# Editing a minibinder against a bacterial recombinase

A histidine on a loop of the target, a bacterial recombinase, lay where the first and fourth helices of a 74-residue minibinder both reached its surface. All structures here were computed, and every statement about binding is a prediction from a modelled interface, not a measurement.

Target sequence: MKSRSPTKVETAWMAKLTELGCCVCWREYDVHTPTEIHHIDGKTKPEAHLKTIGLCYRHHREGVNNDRYVSRHPFKREFEKRYGTESSLLNWTRQQFE

Starting binder: MLSLREKSKRYHRRVFRKFLRAFPYEFKKGKKGSKKRKKAFKKMYKKAFPEYFSEEGINNYYRLFLKFLKELNQ

Co-folded model of the target and the binder:
Amino acid sequence: MKSRSPTKVETAWMAKLTELGCCVCWREYDVHTPTEIHHIDGKTKPEAHLKTIGLCYRHHREGVNNDRYVSRHPFKREFEKRYGTESSLLNWTRQQFE
Amino acid sequence: MLSLREKSKRYHRRVFRKFLRAFPYEFKKGKKGSKKRKKAFKKMYKKAFPEYFSEEGINNYYRLFLKFLKELNQ
Repeated sequence: MKSRSPTKVETAWMAKLTELGCCVCWREYDVHTPTEIHHIDGKTKPEAHLKTIGLCYRHHREGVNNDRYVSRHPFKREFEKRYGTESSLLNWTRQQFE
Repeated sequence: MLSLREKSKRYHRRVFRKFLRAFPYEFKKGKKGSKKRKKAFKKMYKKAFPEYFSEEGINNYYRLFLKFLKELNQ
């Protein structure tokens, strides 16, 4: 099953994520870093494009698991242990815009 | 006290002003986006964020930069 393109509302949400920066870098280091868009619930479900957070390359796809930091892909368990569940990161991210 | 949204906005706009100073011709007011404009942006992005080098990250930040340029024309 292929994912659909985001609507205008979903695109605006992802633009907000880009403006905010990596949620992990904010929480761990209090700094803004450029970010990628991570779909915490995959791309094919009805609200997938709203269940997204910003993660920088290091925390998203670099593929590192060491004492300094953990990348979400492929280390979901280790990532969530260190930084919080993906749902909690989404909730925290949403709170920045309330 | 500044929200994280305001801290982020101040930070990336400061970065973008540095980009404008480095490539004033490619980014000047009234000039539309082009391959040369995006190439100049990528050069400055790689200097500013060498640890966060990915095509997705660059493209996301470029869209933010274009929004910044649009706001300057107002």

That histidine, H32, shared its loop with target P34, against which several aromatic binder residues rested. Each variant carried one binder edit and was compared with the baseline, the best design up to that point.

## Helix 1 and the serine at position 54

S8T left computed binding about level and was not kept. On helix 1, serine had hydrogen-bonded to target W26, H32 and the L20 backbone; threonine only packed against L20 and W26. A new hydrogen bond from binder H12 to target H32 may have offset the loss.

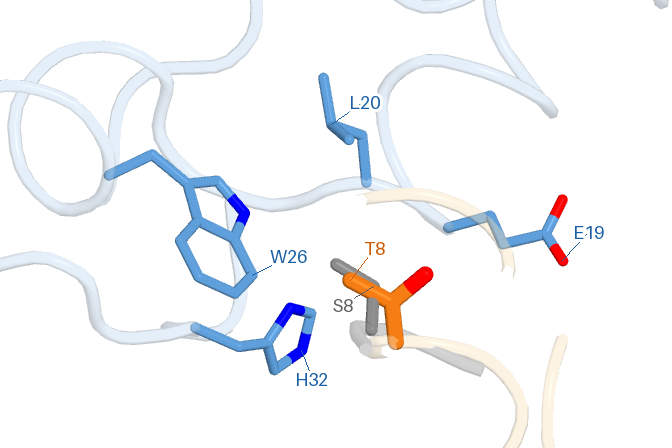
S8T, with the old side chain in gray, the new one in orange, and target E19, L20, W26 and H32 in blue. These views use one predicted model apiece and draw its polar contacts as dashes; the text goes by what most predictions agree on, which may be fewer bonds.

Y11W was predicted to be damaging. Tryptophan kept the tyrosine's contact with target H32 and also reached P34, but binder N60 lost its hydrogen bond to the target T35 backbone and binder Y61 stopped packing against H32. The larger ring may have shifted how the binder sat.

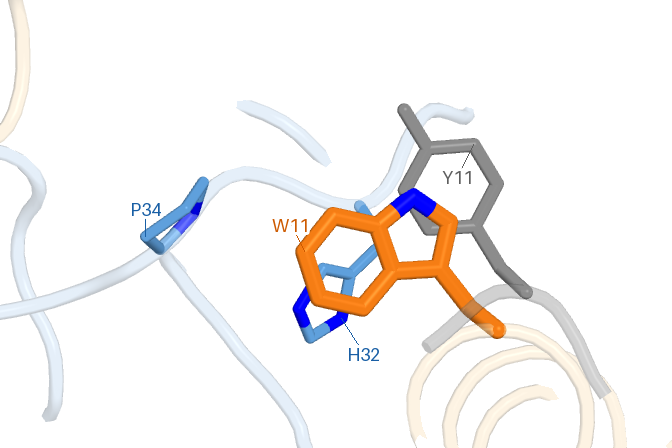
Y11W beside target H32 and P34.

With S54L, computed binding fell sharply. This loop serine had hydrogen-bonded to target E36 and touched Y57. Leucine cannot form that side-chain bond, a plausible cause, but the variant could not be placed reliably on the target.

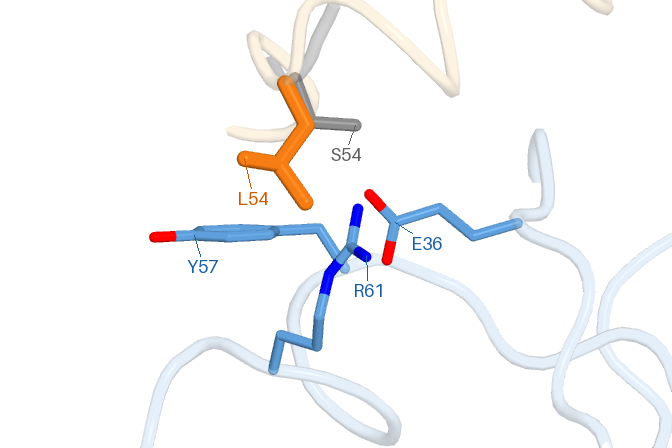
S54L laid onto the earlier design's pose, with target E36, Y57 and R61.

S8F made the design far less likely to bind, by the model. Phenylalanine touched target E19, L20 and F97 but gave up the serine's hydrogen bonds and its contact with H32. The ring was probably too bulky for the space.

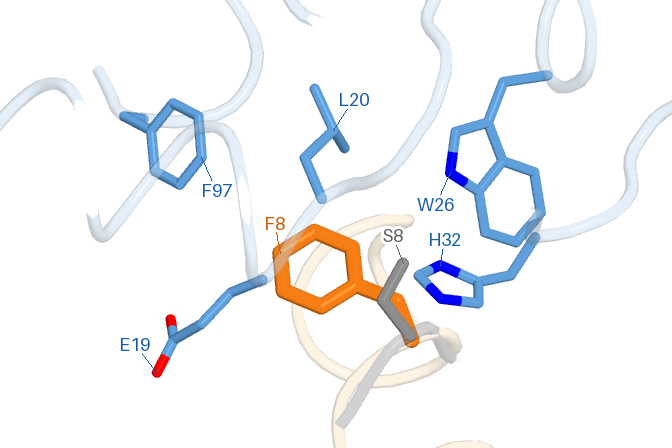
S8F among target E19, L20, W26, H32 and F97.

S8L sent computed binding far down. Leucine lay against target E19, L20 and H32 without the serine's hydrogen bonds, while binder L4 lost target W92 and binder K7 lost target W26. This suggested that bulk here displaced helix 1.

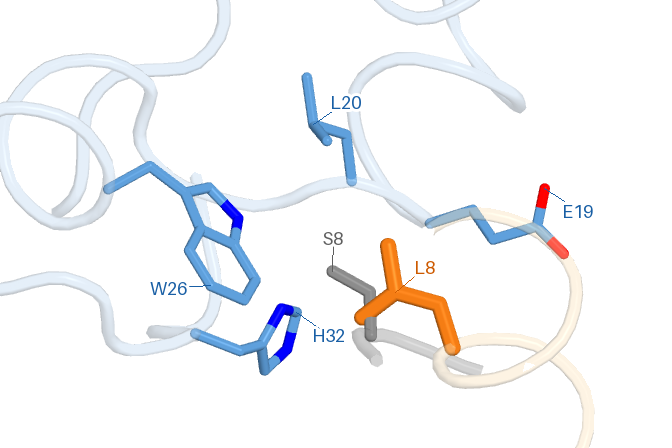
S8L with target E19, L20, W26 and H32.

Y11R was predicted to be tolerated, and the starting design remained the baseline. Arginine preserved the contact with target H32, adding one with W26 and a hydrogen bond to the D30 backbone. Its long, flexible chain apparently stood in for the ring, although binder Y61 no longer packed against H32.

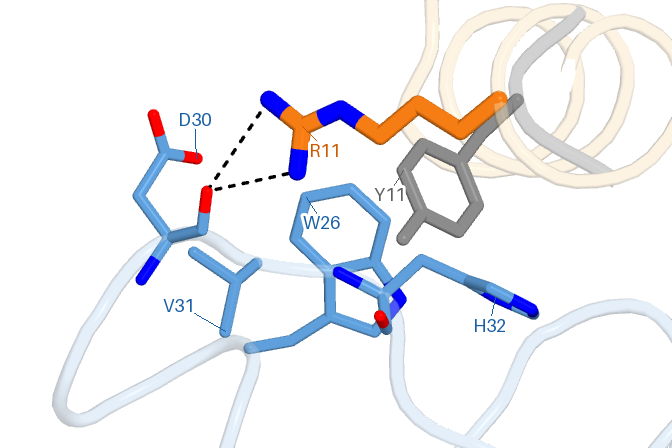
Y11R near target W26, D30, V31 and H32.

S8A raised computed binding and became the baseline. Alanine still nestled against target L20 and H32, and binder H12 gained contact with H32. The serine's hydrogen bonds were gone, so a compact fit seemed to matter more here than polar pairing.

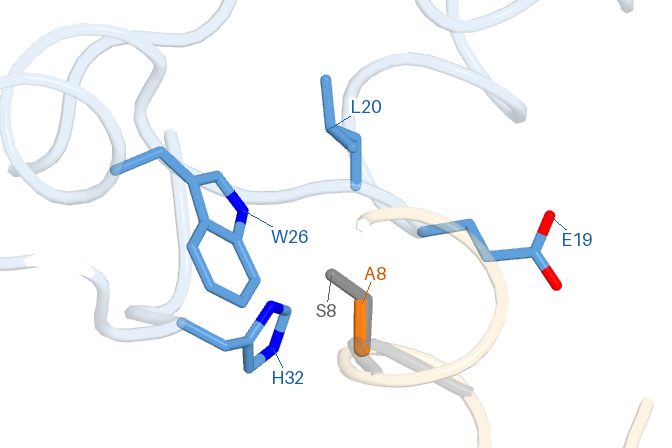
S8A among target E19, L20, W26 and H32.

## Helices 3 and 4 and their connecting loop

Y52R was predicted to be severely damaging. The loop tyrosine had spanned target T33, P34, C56 and R58, whereas arginine touched only Y57, and binder E51 also lost target R58. A broad ring probably suited this surface better than a positive charge near a target arginine.

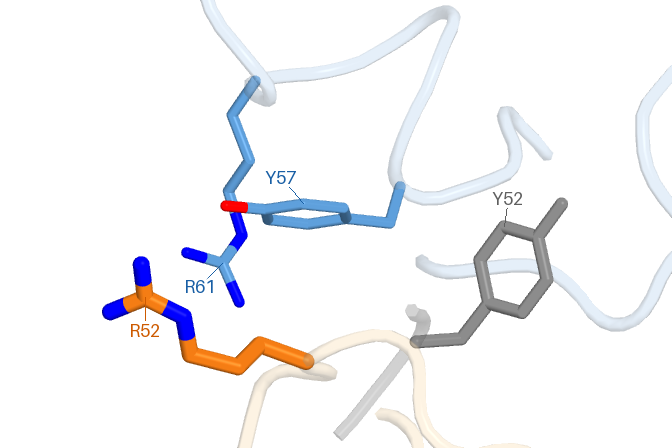
Y52R with target Y57 and R61, the old binder laid onto the new pose.

Computed binding dropped steeply with N60L. The asparagine on helix 4 had hydrogen-bonded to the backbone of target T35, in a strand. Leucine leaned on target E36 and I37 instead, and that packing apparently could not replace a polar partner for the backbone.

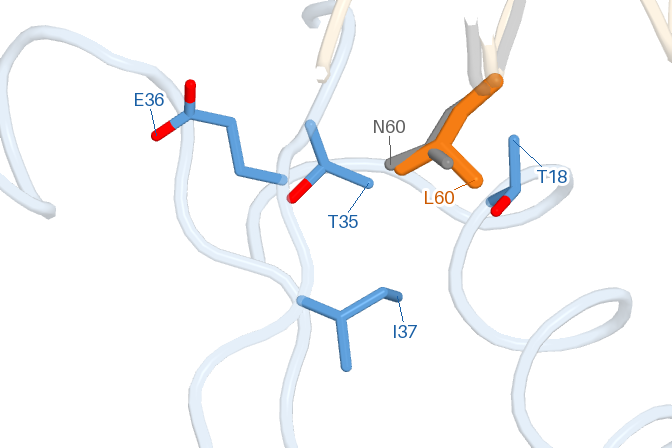
N60L beside target T18, T35, E36 and I37.

S54R left the design much less likely to bind, by the model. Arginine kept the contact with target Y57 and formed a salt bridge with E36, but brought its charge close to target R61. Together with the leucine variant, this pointed to a need for a small polar residue.

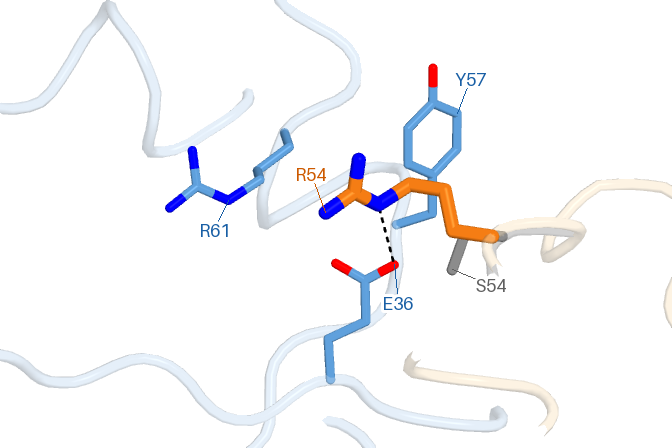
S54R with target E36, Y57 and R61.

Y45Q caused a large fall in computed binding. The tyrosine on helix 3 had rested on target P34, which glutamine hardly reached, and binder Y52 lost P34 as well. Aromatic rings pack well against proline, and this one may also have steadied the neighbouring loop.

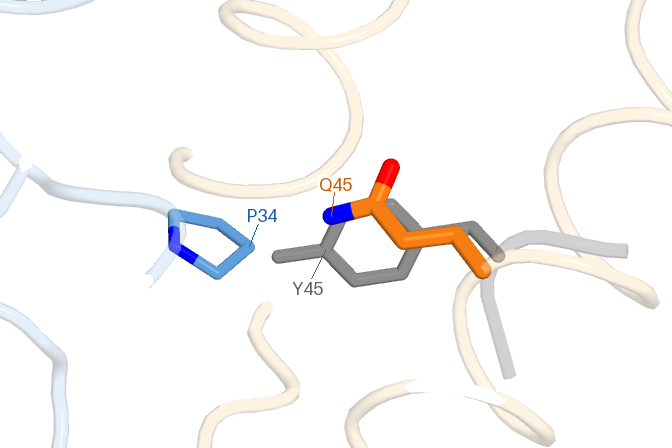
Y45Q next to target P34.

For E51W, the prediction was heavy damage. Tryptophan touched target R58, as the loop glutamate had, but binder Y52 lost its own contact with R58. The indole may have crowded out the tyrosine, and removing a negative charge beside arginine may have added to the cost.

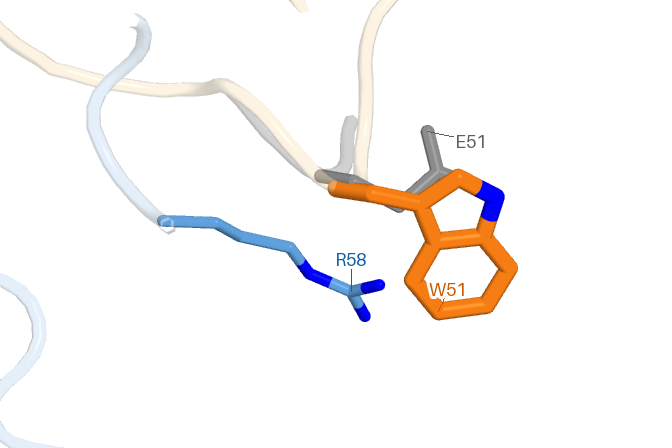
E51W next to target R58.

Y61F lowered computed binding. The tyrosine on helix 4 had hydrogen-bonded to target H32 and packed against H32 and P34; phenylalanine only grazed them. The hydroxyl, the sole difference between these side chains, probably held the ring in place.

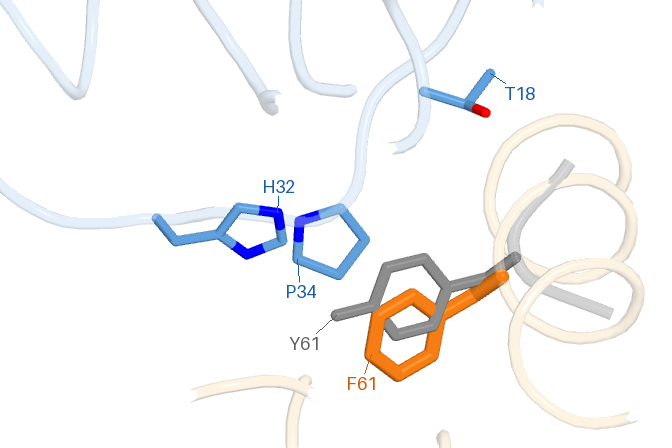
Y61F near target T18, H32 and P34.

E56M was predicted to be strongly damaging. Methionine still touched target E36 and removed the closeness of two negative charges, but it lost the glutamate's hydrogen bond to the target I37 backbone. That bond from helix 4 appeared to outweigh the repulsion.

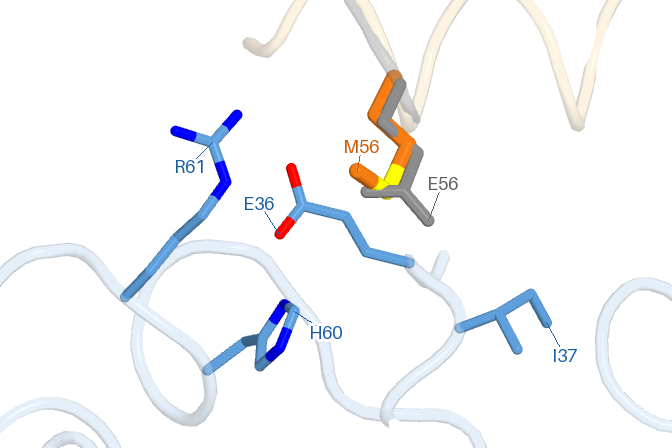
E56M with target E36, I37, H60 and R61.

## Helix 1 facing target E19, L20 and H32

Y11G made binding less likely, by the model. Glycine had no lasting contact with the target, and target H32 lost its packing against both binder Y11 and H12. Glycine's flexibility may also have loosened the helix.

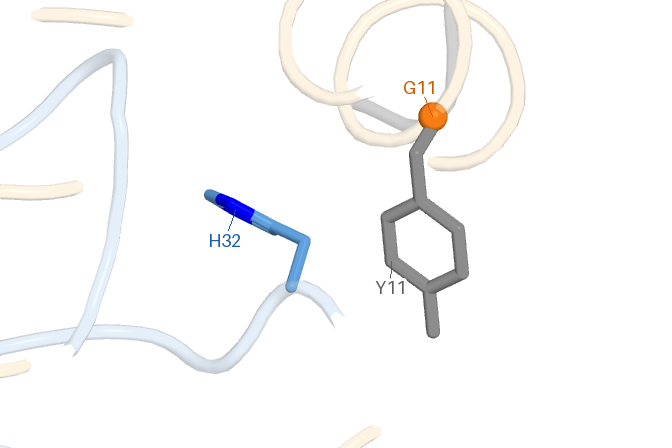
Y11G beside target H32.

H12Y was predicted to be advantageous and joined S8A in the baseline. Histidine had touched target H32, while tyrosine lay against E19 on a target helix. The larger ring may have covered the glutamate's carbon chain well, though this exchange of contacts did not by itself explain the gain.

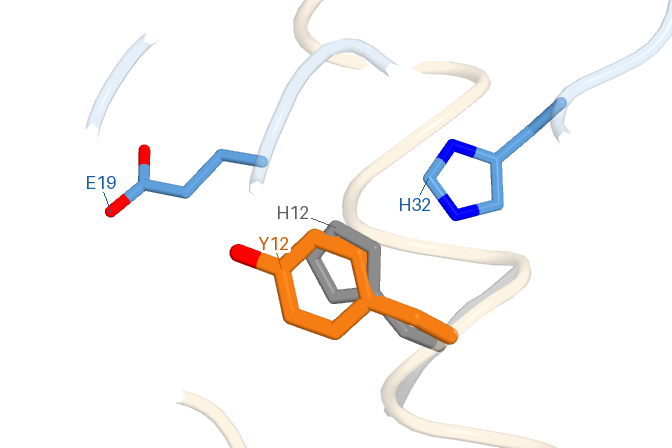
H12Y with target E19 and H32.

A8S made little difference to computed binding, so alanine stayed. Serine restored the hydrogen bonds to target W26, H32 and the L20 backbone while keeping the same packing partners. Alanine's earlier advantage was not evident with binder Y12 present, hinting that these positions, a helical turn apart, influenced each other.

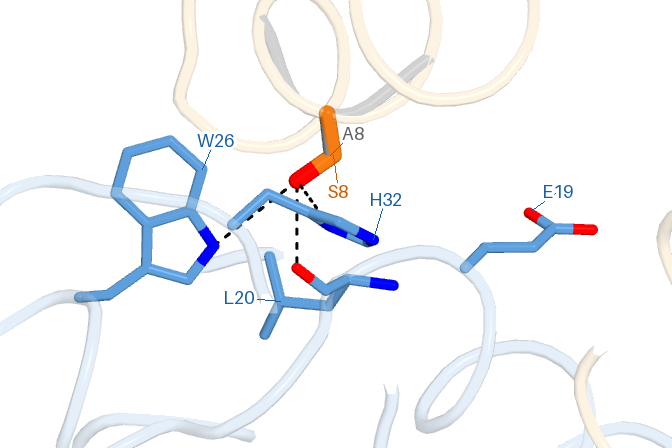
A8S among target E19, L20, W26 and H32.

R5M was tolerated in the prediction but was not carried forward. Arginine had packed against target Q96 and F97; methionine kept F97 and exchanged Q96 for E19 and L20, apparently an even trade.

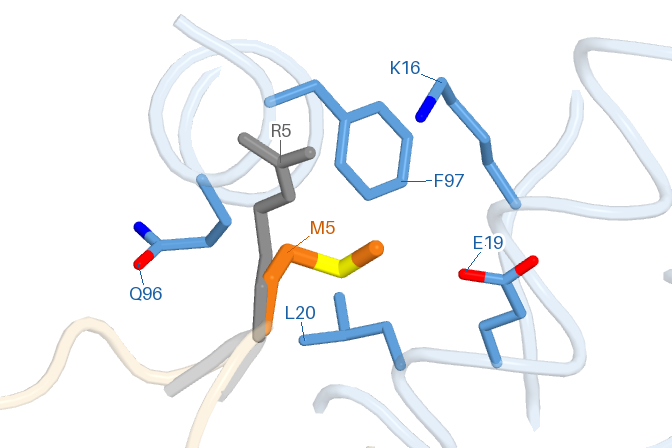
R5M near target K16, E19, L20, Q96 and F97.

## The whole interface

The best design was S8A+H12Y. Its modelled interface was confident, and its computed binding was higher than that of the starting design.

Final binder: MLSLREKAKRYYRRVFRKFLRAFPYEFKKGKKGSKKRKKAFKKMYKKAFPEYFSEEGINNYYRLFLKFLKELNQ

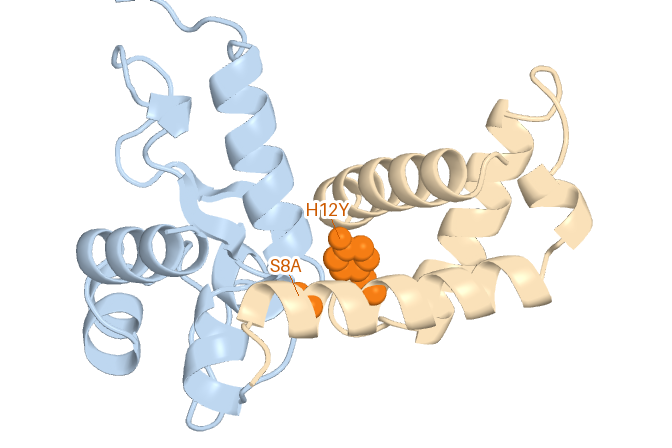
The final complex, with the target in pale blue, the binder in pale orange and the S8A+H12Y side chains as orange spheres.

On helix 1, the predictions favored a small residue at binder position 8, against target L20 and H32. Alanine led or matched serine, and threonine was comparable to serine, while leucine and phenylalanine were strongly disfavored. Position 12 did better with tyrosine, facing target E19. Position 11 accepted tyrosine or arginine but suffered with tryptophan or glycine, and position 5 took arginine or methionine.

Elsewhere, the predictions favored keeping binder tyrosines 45, 52 and 61 around target P34, including the Y61 hydroxyl directed at target H32, and keeping binder E51 beside target R58. Along the target strand they favored hydrogen-bonding side chains: binder S54 for target E36, binder E56 for the I37 backbone and binder N60 for the T35 backbone. By the model, the changes to avoid were hydrophobic replacements for those polar residues, arginine at 52 or 54, tryptophan at 51 and loss of the ring at 45.